Side-chain replacements in a nanobody against a Rickettsia AsnC/Lrp protein

The target is a Rickettsia transcription regulator AsnC/Lrp ligand binding domain-containing protein.

Target sequence: MKKKENEQIYKTAFQGLSYIVIRFKKIDFDIILPFIKKFINLDKSCVHIYTDSFLVNIAIMIPELREKVIPFLKKTKSPYLKEIQALNH

Starting nanobody, numbered sequentially: QVQLQESGGGLVQAGGSLRLSCAASGSIDSPNLMGWYRQAPGKQREFVAISLGDVQQYAGSVKGRFTISRDNAKNTVYLQMNSLEPEDTAVYYCNVMKDATRYWGQGTQVTVSA

This is the structural model for those sequences.
Amino acid sequence: MKKKENEQIYKTAFQGLSYIVIRFKKIDFDIILPFIKKFINLDKSCVHIYTDSFLVNIAIMIPELREKVIPFLKKTKSPYLKEIQALNH
Amino acid sequence: QVQLQESGGGLVQAGGSLRLSCAASGSIDSPNLMGWYRQAPGKQREFVAISLGDVQQYAGSVKGRFTISRDNAKNTVYLQMNSLEPEDTAVYYCNVMKDATRYWGQGTQVTVSA
């Protein structure tokens, strides 16, 4: 029960951050970087998946951040990695 | 759960055009990443086009020839394919990401003859 409630909190937080990225096409990557590094290393399926989805949205919406995001998509083994790499060239 | 239904595939001569449609049913949170992928026999599935918010992105091999668009009221994404070439022959798949999960349609065959 607490594990499921924590998943919902992470889901909601990353969905909210994704809405901001999609609407404003901006984010302070230096501010979010410590949180990305923390959550990528958590061995929990929901945190991994939502972190990946958020990073993918950044890479699509903010081209100047793609190269900064790609190393993290490699760590998440993102199903979108090839798409994002192809967009770079 | 999300269900996806592609349509509009078929046989066309090189230089021709086709328009693919993908209707999504079920509960979809907006904004959603929607896209088109394709897989030729013996090859890996490859990215064709994606749409997120008001941004569209294309694979280099189709840029300028293909256009992705969407009708959010109908939860439908389209792929307009112009100047088709035999190397565009593939099964085309629609994709939606919901809650960080990718949902795929069954695919629609596009065959471009010389």

All structures and binding effects described here are predicted, not measured.

The first trial changes V to T at nanobody position 55 and Q to R at position 57, both in CDR2. V55 rests against target M61, and Q57 against target L87. The variant ranks level with the parent sequence, which stays. T55 keeps its contact. R57 adds a hydrogen bond to the target's I60 backbone, perhaps offset by repulsion from target R66.

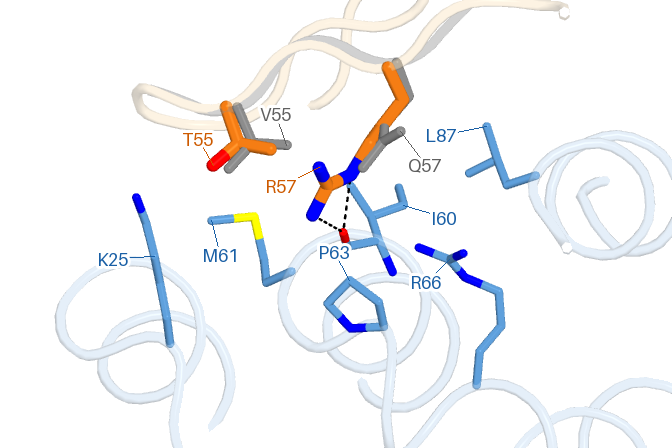
Q57R and V55T near target I60, M61, R66 and L87, with old side chains gray, new ones orange and target residues blue. Each close-up shows one of several predicted models, with close polar atoms joined by dashes; only those that persist from model to model count as bonds in the text.

Trial 2 changes D to W at position 54 (CDR2) and R to N at position 102 (CDR3). D54 forms a salt bridge with target K25. R102 lies against target P79 and Y80, hydrogen-bonds to both and pairs with E83. The combination is computed to be strongly unfavorable and is dropped. No reliable binding arrangement emerges, possibly because tryptophan is bulky or asparagine too short and polar.

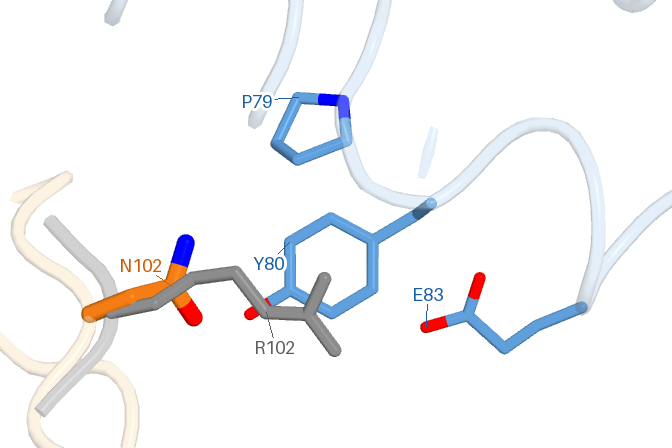
R102N, laid onto the earlier design's pose, beside target P79, Y80 and E83.

Trial 3 changes S to N at position 30 (CDR1) and L to G at position 52 (CDR2). S30 makes a backbone hydrogen bond to target Y19, while L52 nestles among target I22, N57, I60 and M61. The variant ranks far worse and is discarded. Its placement is uncertain, but glycine would leave a largely hydrophobic patch uncovered.

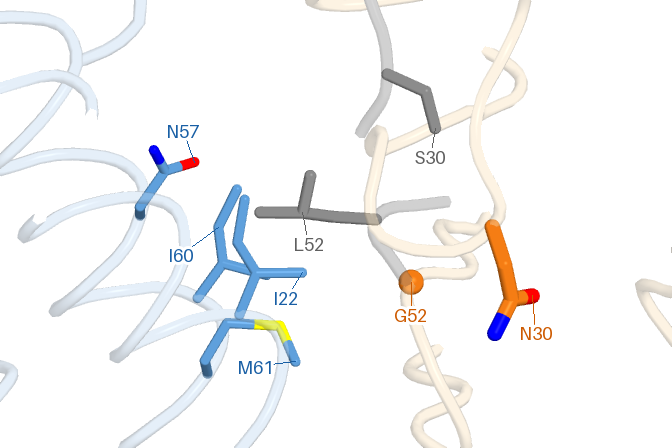
L52G and S30N, with target I22, N57, I60 and M61.

Trial 4 changes P to F at position 31 and L to F at position 33, both in CDR1. P31 touches target Y19 and I22; L33 touches I60 and Y80. The ranking hardly moves, so the parent sequence remains. The phenylalanines meet the same partners, suggesting room for bulk but little reward for it.

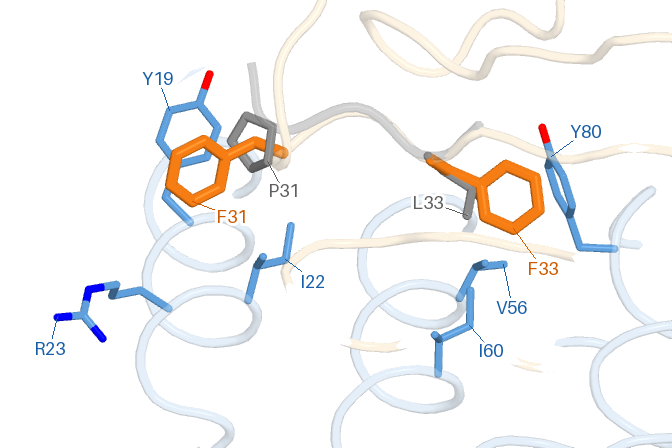
L33F and P31F near target Y19, I22, I60 and Y80.

Trial 5 changes I to V at position 50 (CDR2), which contacts target I60, and R to Q at position 102, which engages target P79, Y80 and E83. This is computed to be very unfavorable and is not kept. The model finds no convincing complex. Both side chains shrink, so lost packing is a plausible cause.

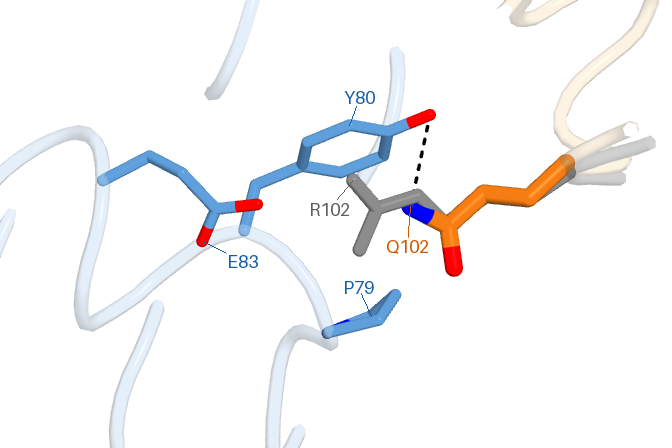
R102Q beside target P79, Y80 and E83.

Trial 6 changes L to K at position 33, against target I60 and Y80, and D to G at position 54, the partner of target K25. The variant ranks better and becomes the parent sequence. K33 keeps the leucine's contacts, adds target V56 and hydrogen-bonds to S53 and N57. G54 has no stable contact, while nanobody Q57 gains a hydrogen bond to target R66. Lysine may fit because its carbon chain covers nonpolar surface while its tip reaches polar groups.

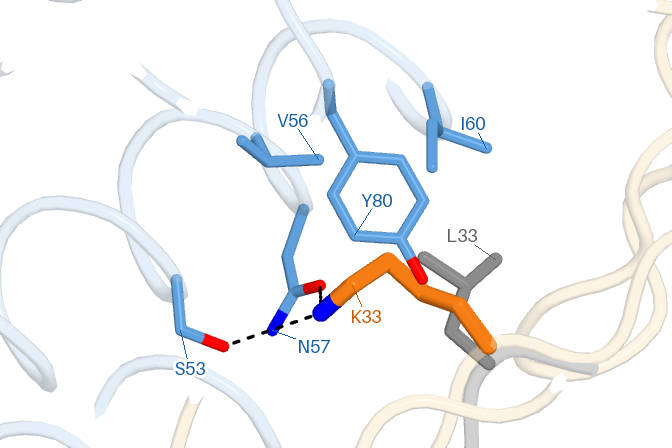
L33K among target S53, V56, N57, I60 and Y80.

Trial 7 changes K to L at position 33 and M to R at position 97 (CDR3). K33 holds the bonds to target S53 and N57, and M97 leans on target Y80. The computed effect is neutral, and neither replacement is kept. R97 retains Y80 and bonds to N57 and the S53 backbone, apparently taking over the lysine's role. L33 still covers I60 and Y80, but nanobody Q57 loses its bond to R66.

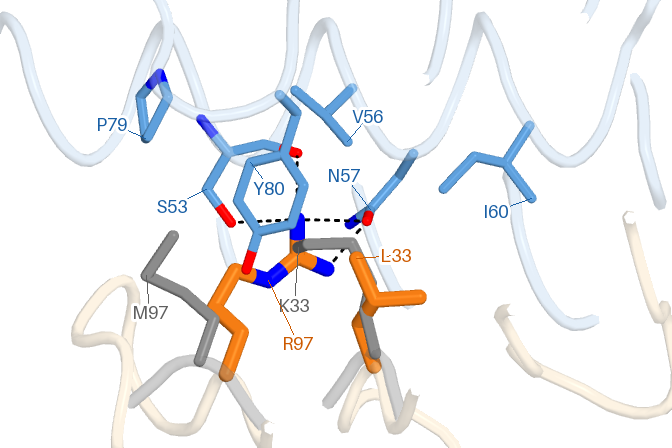
K33L and M97R near target S53, N57, I60 and Y80.

Trial 8 changes L to Y at position 52, G to Y at 53 (CDR2), D to A at 99 (CDR3) and R to M at 102. L52 occupies the target patch around I60, whose edge G53 skims. D99 grazes target Y50, and R102 engages P79 and E83. Ranking far worse, the variant is rejected. It has no dependable pose; adjacent tyrosines may crowd the patch, though any of the replacements could contribute.

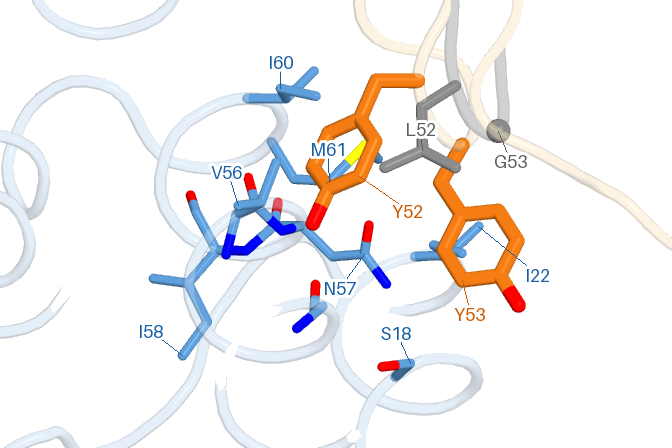
L52Y and G53Y, laid onto the earlier design's pose, near target I22, N57, I60 and M61.

Trial 9 changes L to Y at position 52, amid target I22, N57, I60 and M61, and M to L at position 97, against target Y80. The pair is computed to be strongly unfavorable and is set aside. The complex is again uncertain. Tyrosine at 52, shared with trial 8, is the likelier cause, since its rigid ring may not fit where leucine does.

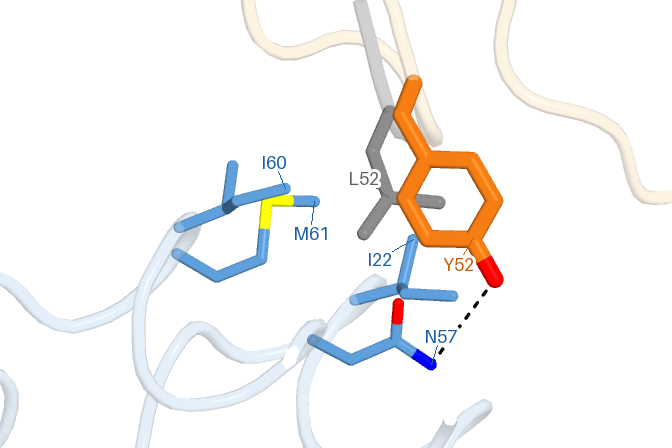
L52Y among target I22, N57, I60 and M61.

Trial 10 changes P to S at position 31, K to L at 33, Q to R at 57 and M to R at 97. P31 touches target Y19 and I22, and K33 bonds to S53 and N57. Q57 contacts target I60, R66 and L87, and M97 touches Y80. The set is computed to be favorable and forms the new parent sequence. R97 bonds to S53 and N57 and packs against S53 and Y80, while L33 covers I60 and Y80. R57 keeps the I60 and L87 contacts, and S31 only brushes I22. Comparison with trial 7 implicates S31, R57 or their combination with the rest, but the contacts do not explain the gain.

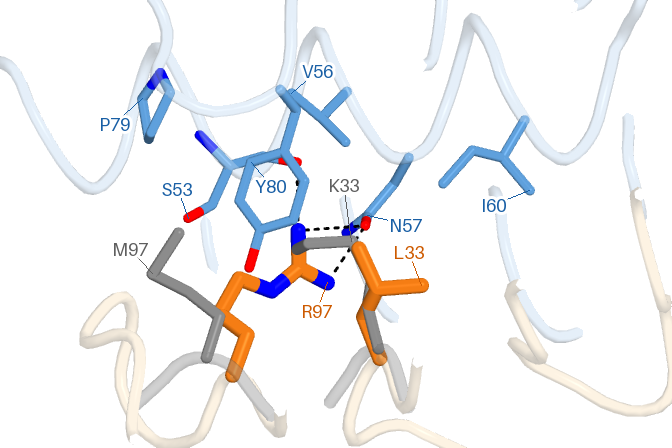
K33L and M97R with target S53, N57, I60 and Y80.

Trial 11 changes S to V at position 30, L to V at 33, L to Y at 52 and R to W at 102. S30 grazes target I22, L33 covers I60 and Y80, L52 fills its patch, and R102 engages P79, Y80 and E83. The variant ranks much worse and is dropped. With no trustworthy pose, Y52 is again suspect, and the other replacements cannot be judged separately.

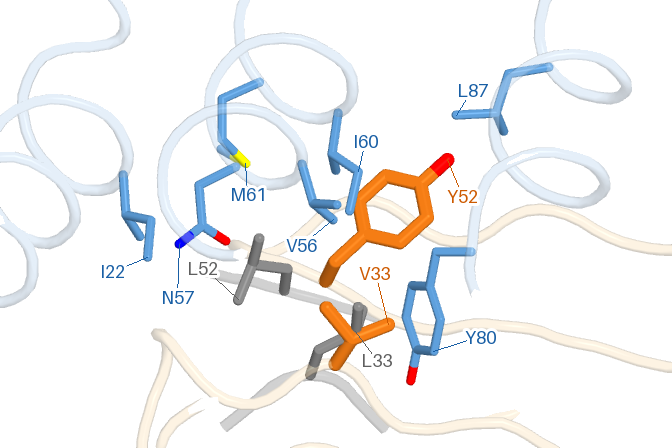
L52Y and L33V near target I22, I60, M61 and Y80.

Trial 12 changes L to P at position 52, in the same target patch, and D to E at position 99, which lightly touches target Q15 and Y50. The outcome is computed to be highly unfavorable, so the parent sequence stands. No clear pose results. Proline lacks leucine's reach and may distort CDR2, a likelier explanation than the conservative replacement at 99.

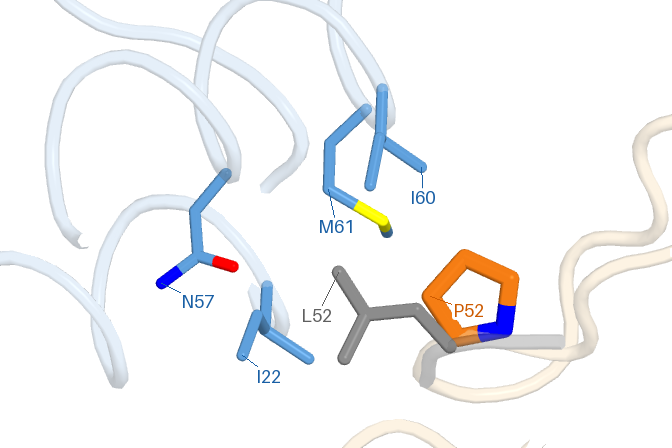
L52P with target I22, N57, I60 and M61.

Trial 13 changes I to L at position 50, against target I60, and A to D at position 100 (CDR3), against target I49 and Y50. It ranks about the same and is not adopted. L50 preserves its contact. D100 trades I49 for a hydrogen bond to target S53, while nanobody R97 stops packing against that serine, so gains and losses may cancel.

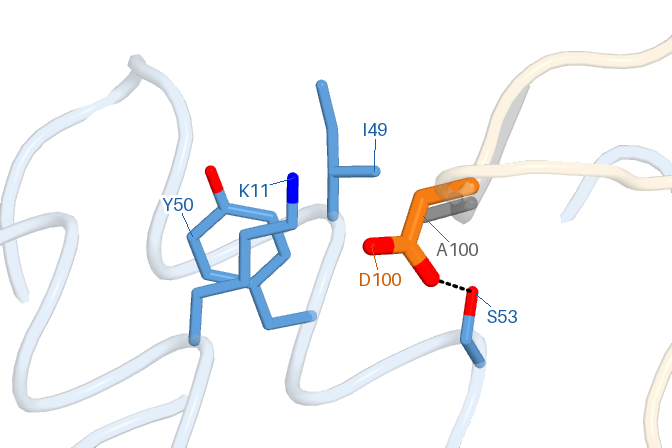
A100D near target I49, Y50 and S53.

Trial 14 changes G to D at position 54 and R to I at position 102. G54 has no lasting target contact, whereas R102 engages target P79, Y80 and E83. The variant ranks better and takes over as the parent sequence. D54 restores the K25 salt bridge. I102 packs against P79 and Y80 without arginine's polar bonds, which suggests that nonpolar coverage can suffice there. Either replacement could supply the gain.

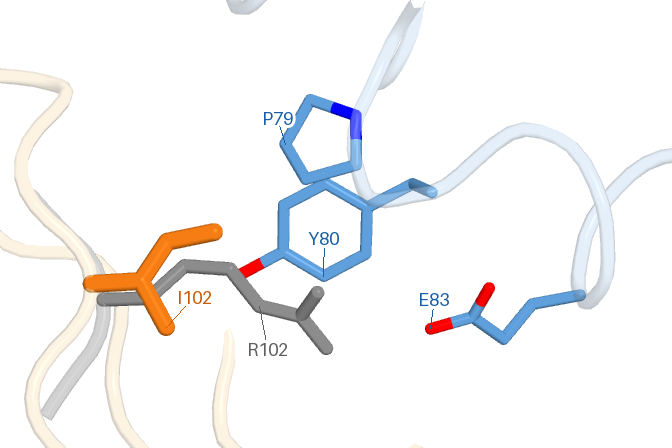
R102I beside target P79, Y80 and E83.

Trial 15 changes D to N at position 29 (CDR1), which has no regular target partner, and V to T at position 55, against target M61. The predicted effect is negligible, and the parent sequence is retained. N29 stays unengaged and T55 keeps M61, probably because threonine resembles valine in shape. Nanobody Q44 loses its hydrogen bond to target K82.

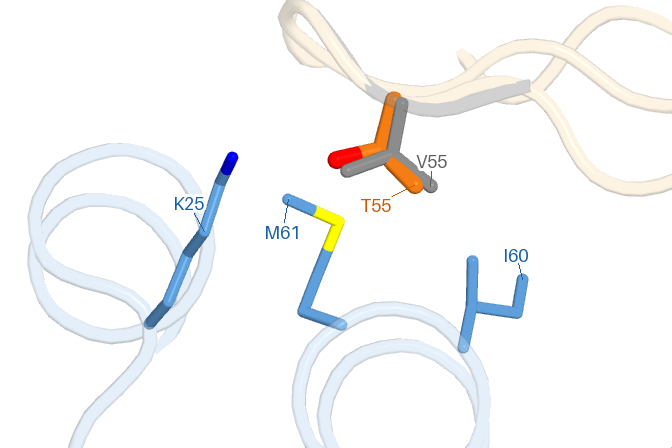
V55T near target K25, I60 and M61.

Trial 16 changes L to Y at position 52, D to T at 54, A to G at 100 and I to R at 102. L52 fills its patch, D54 pairs with target K25, A100 touches I49 and Y50, and I102 covers P79 and Y80. The variant ranks far worse and is discarded. Y52 now meets I60 and L87, while G100 skims I22, S53 and N57, suggesting a shifted nanobody. R102 contacts Y80 and regains E83, but the bonds to target K25, K82 and Q15 disappear.

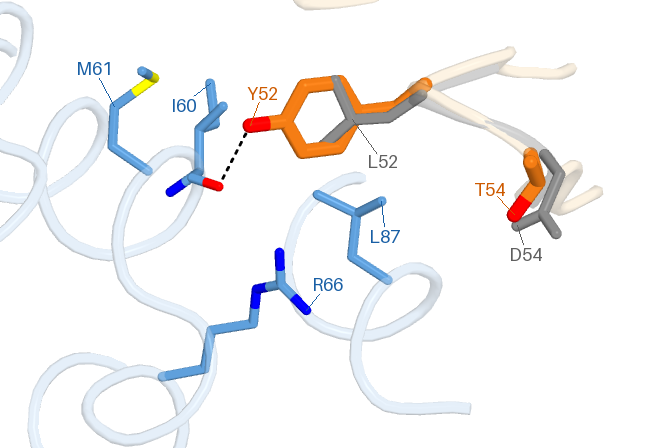
L52Y and D54T near target I60, M61, R66 and L87, with the old binder laid onto the new pose.

The best design comes from trial 14 and ranks far better than the start, with a confidently predicted interface. It carries P to S at position 31, Q to R at 57, M to R at 97 and R to I at 102.

Final sequence: QVQLQESGGGLVQAGGSLRLSCAASGSIDSSNLMGWYRQAPGKQREFVAISLGDVQRYAGSVKGRFTISRDNAKNTVYLQMNSLEPEDTAVYYCNVRKDATIYWGQGTQVTVSA

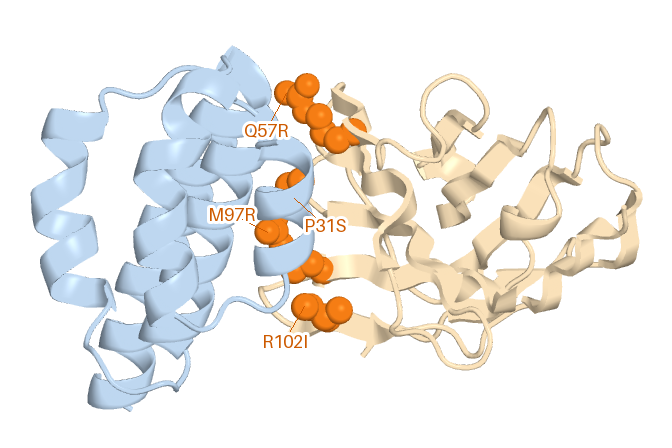
The final complex, target pale blue and nanobody pale orange, with side chains that differ from the start as orange spheres.

The predictions favor nonpolar coverage of the target's helical patch around I60 and M61, centered on nanobody L52 and supported by L33, I50 and V55. They also favor a long side chain reaching target S53 and N57, either arginine at 97 or lysine at 33. The target's P79 and Y80 loop accepts isoleucine or arginine at 102, and its K25 offers aspartate at 54 a useful-looking but dispensable salt bridge. Nanobody framework residues Y37, F47 and Q44, never varied, engage target E83, L87 and K82.

The predictions argue against glycine, proline or tyrosine at 52, and more tentatively against asparagine or glutamine at 102. Each appears only alongside other replacements, so its individual cost remains an inference.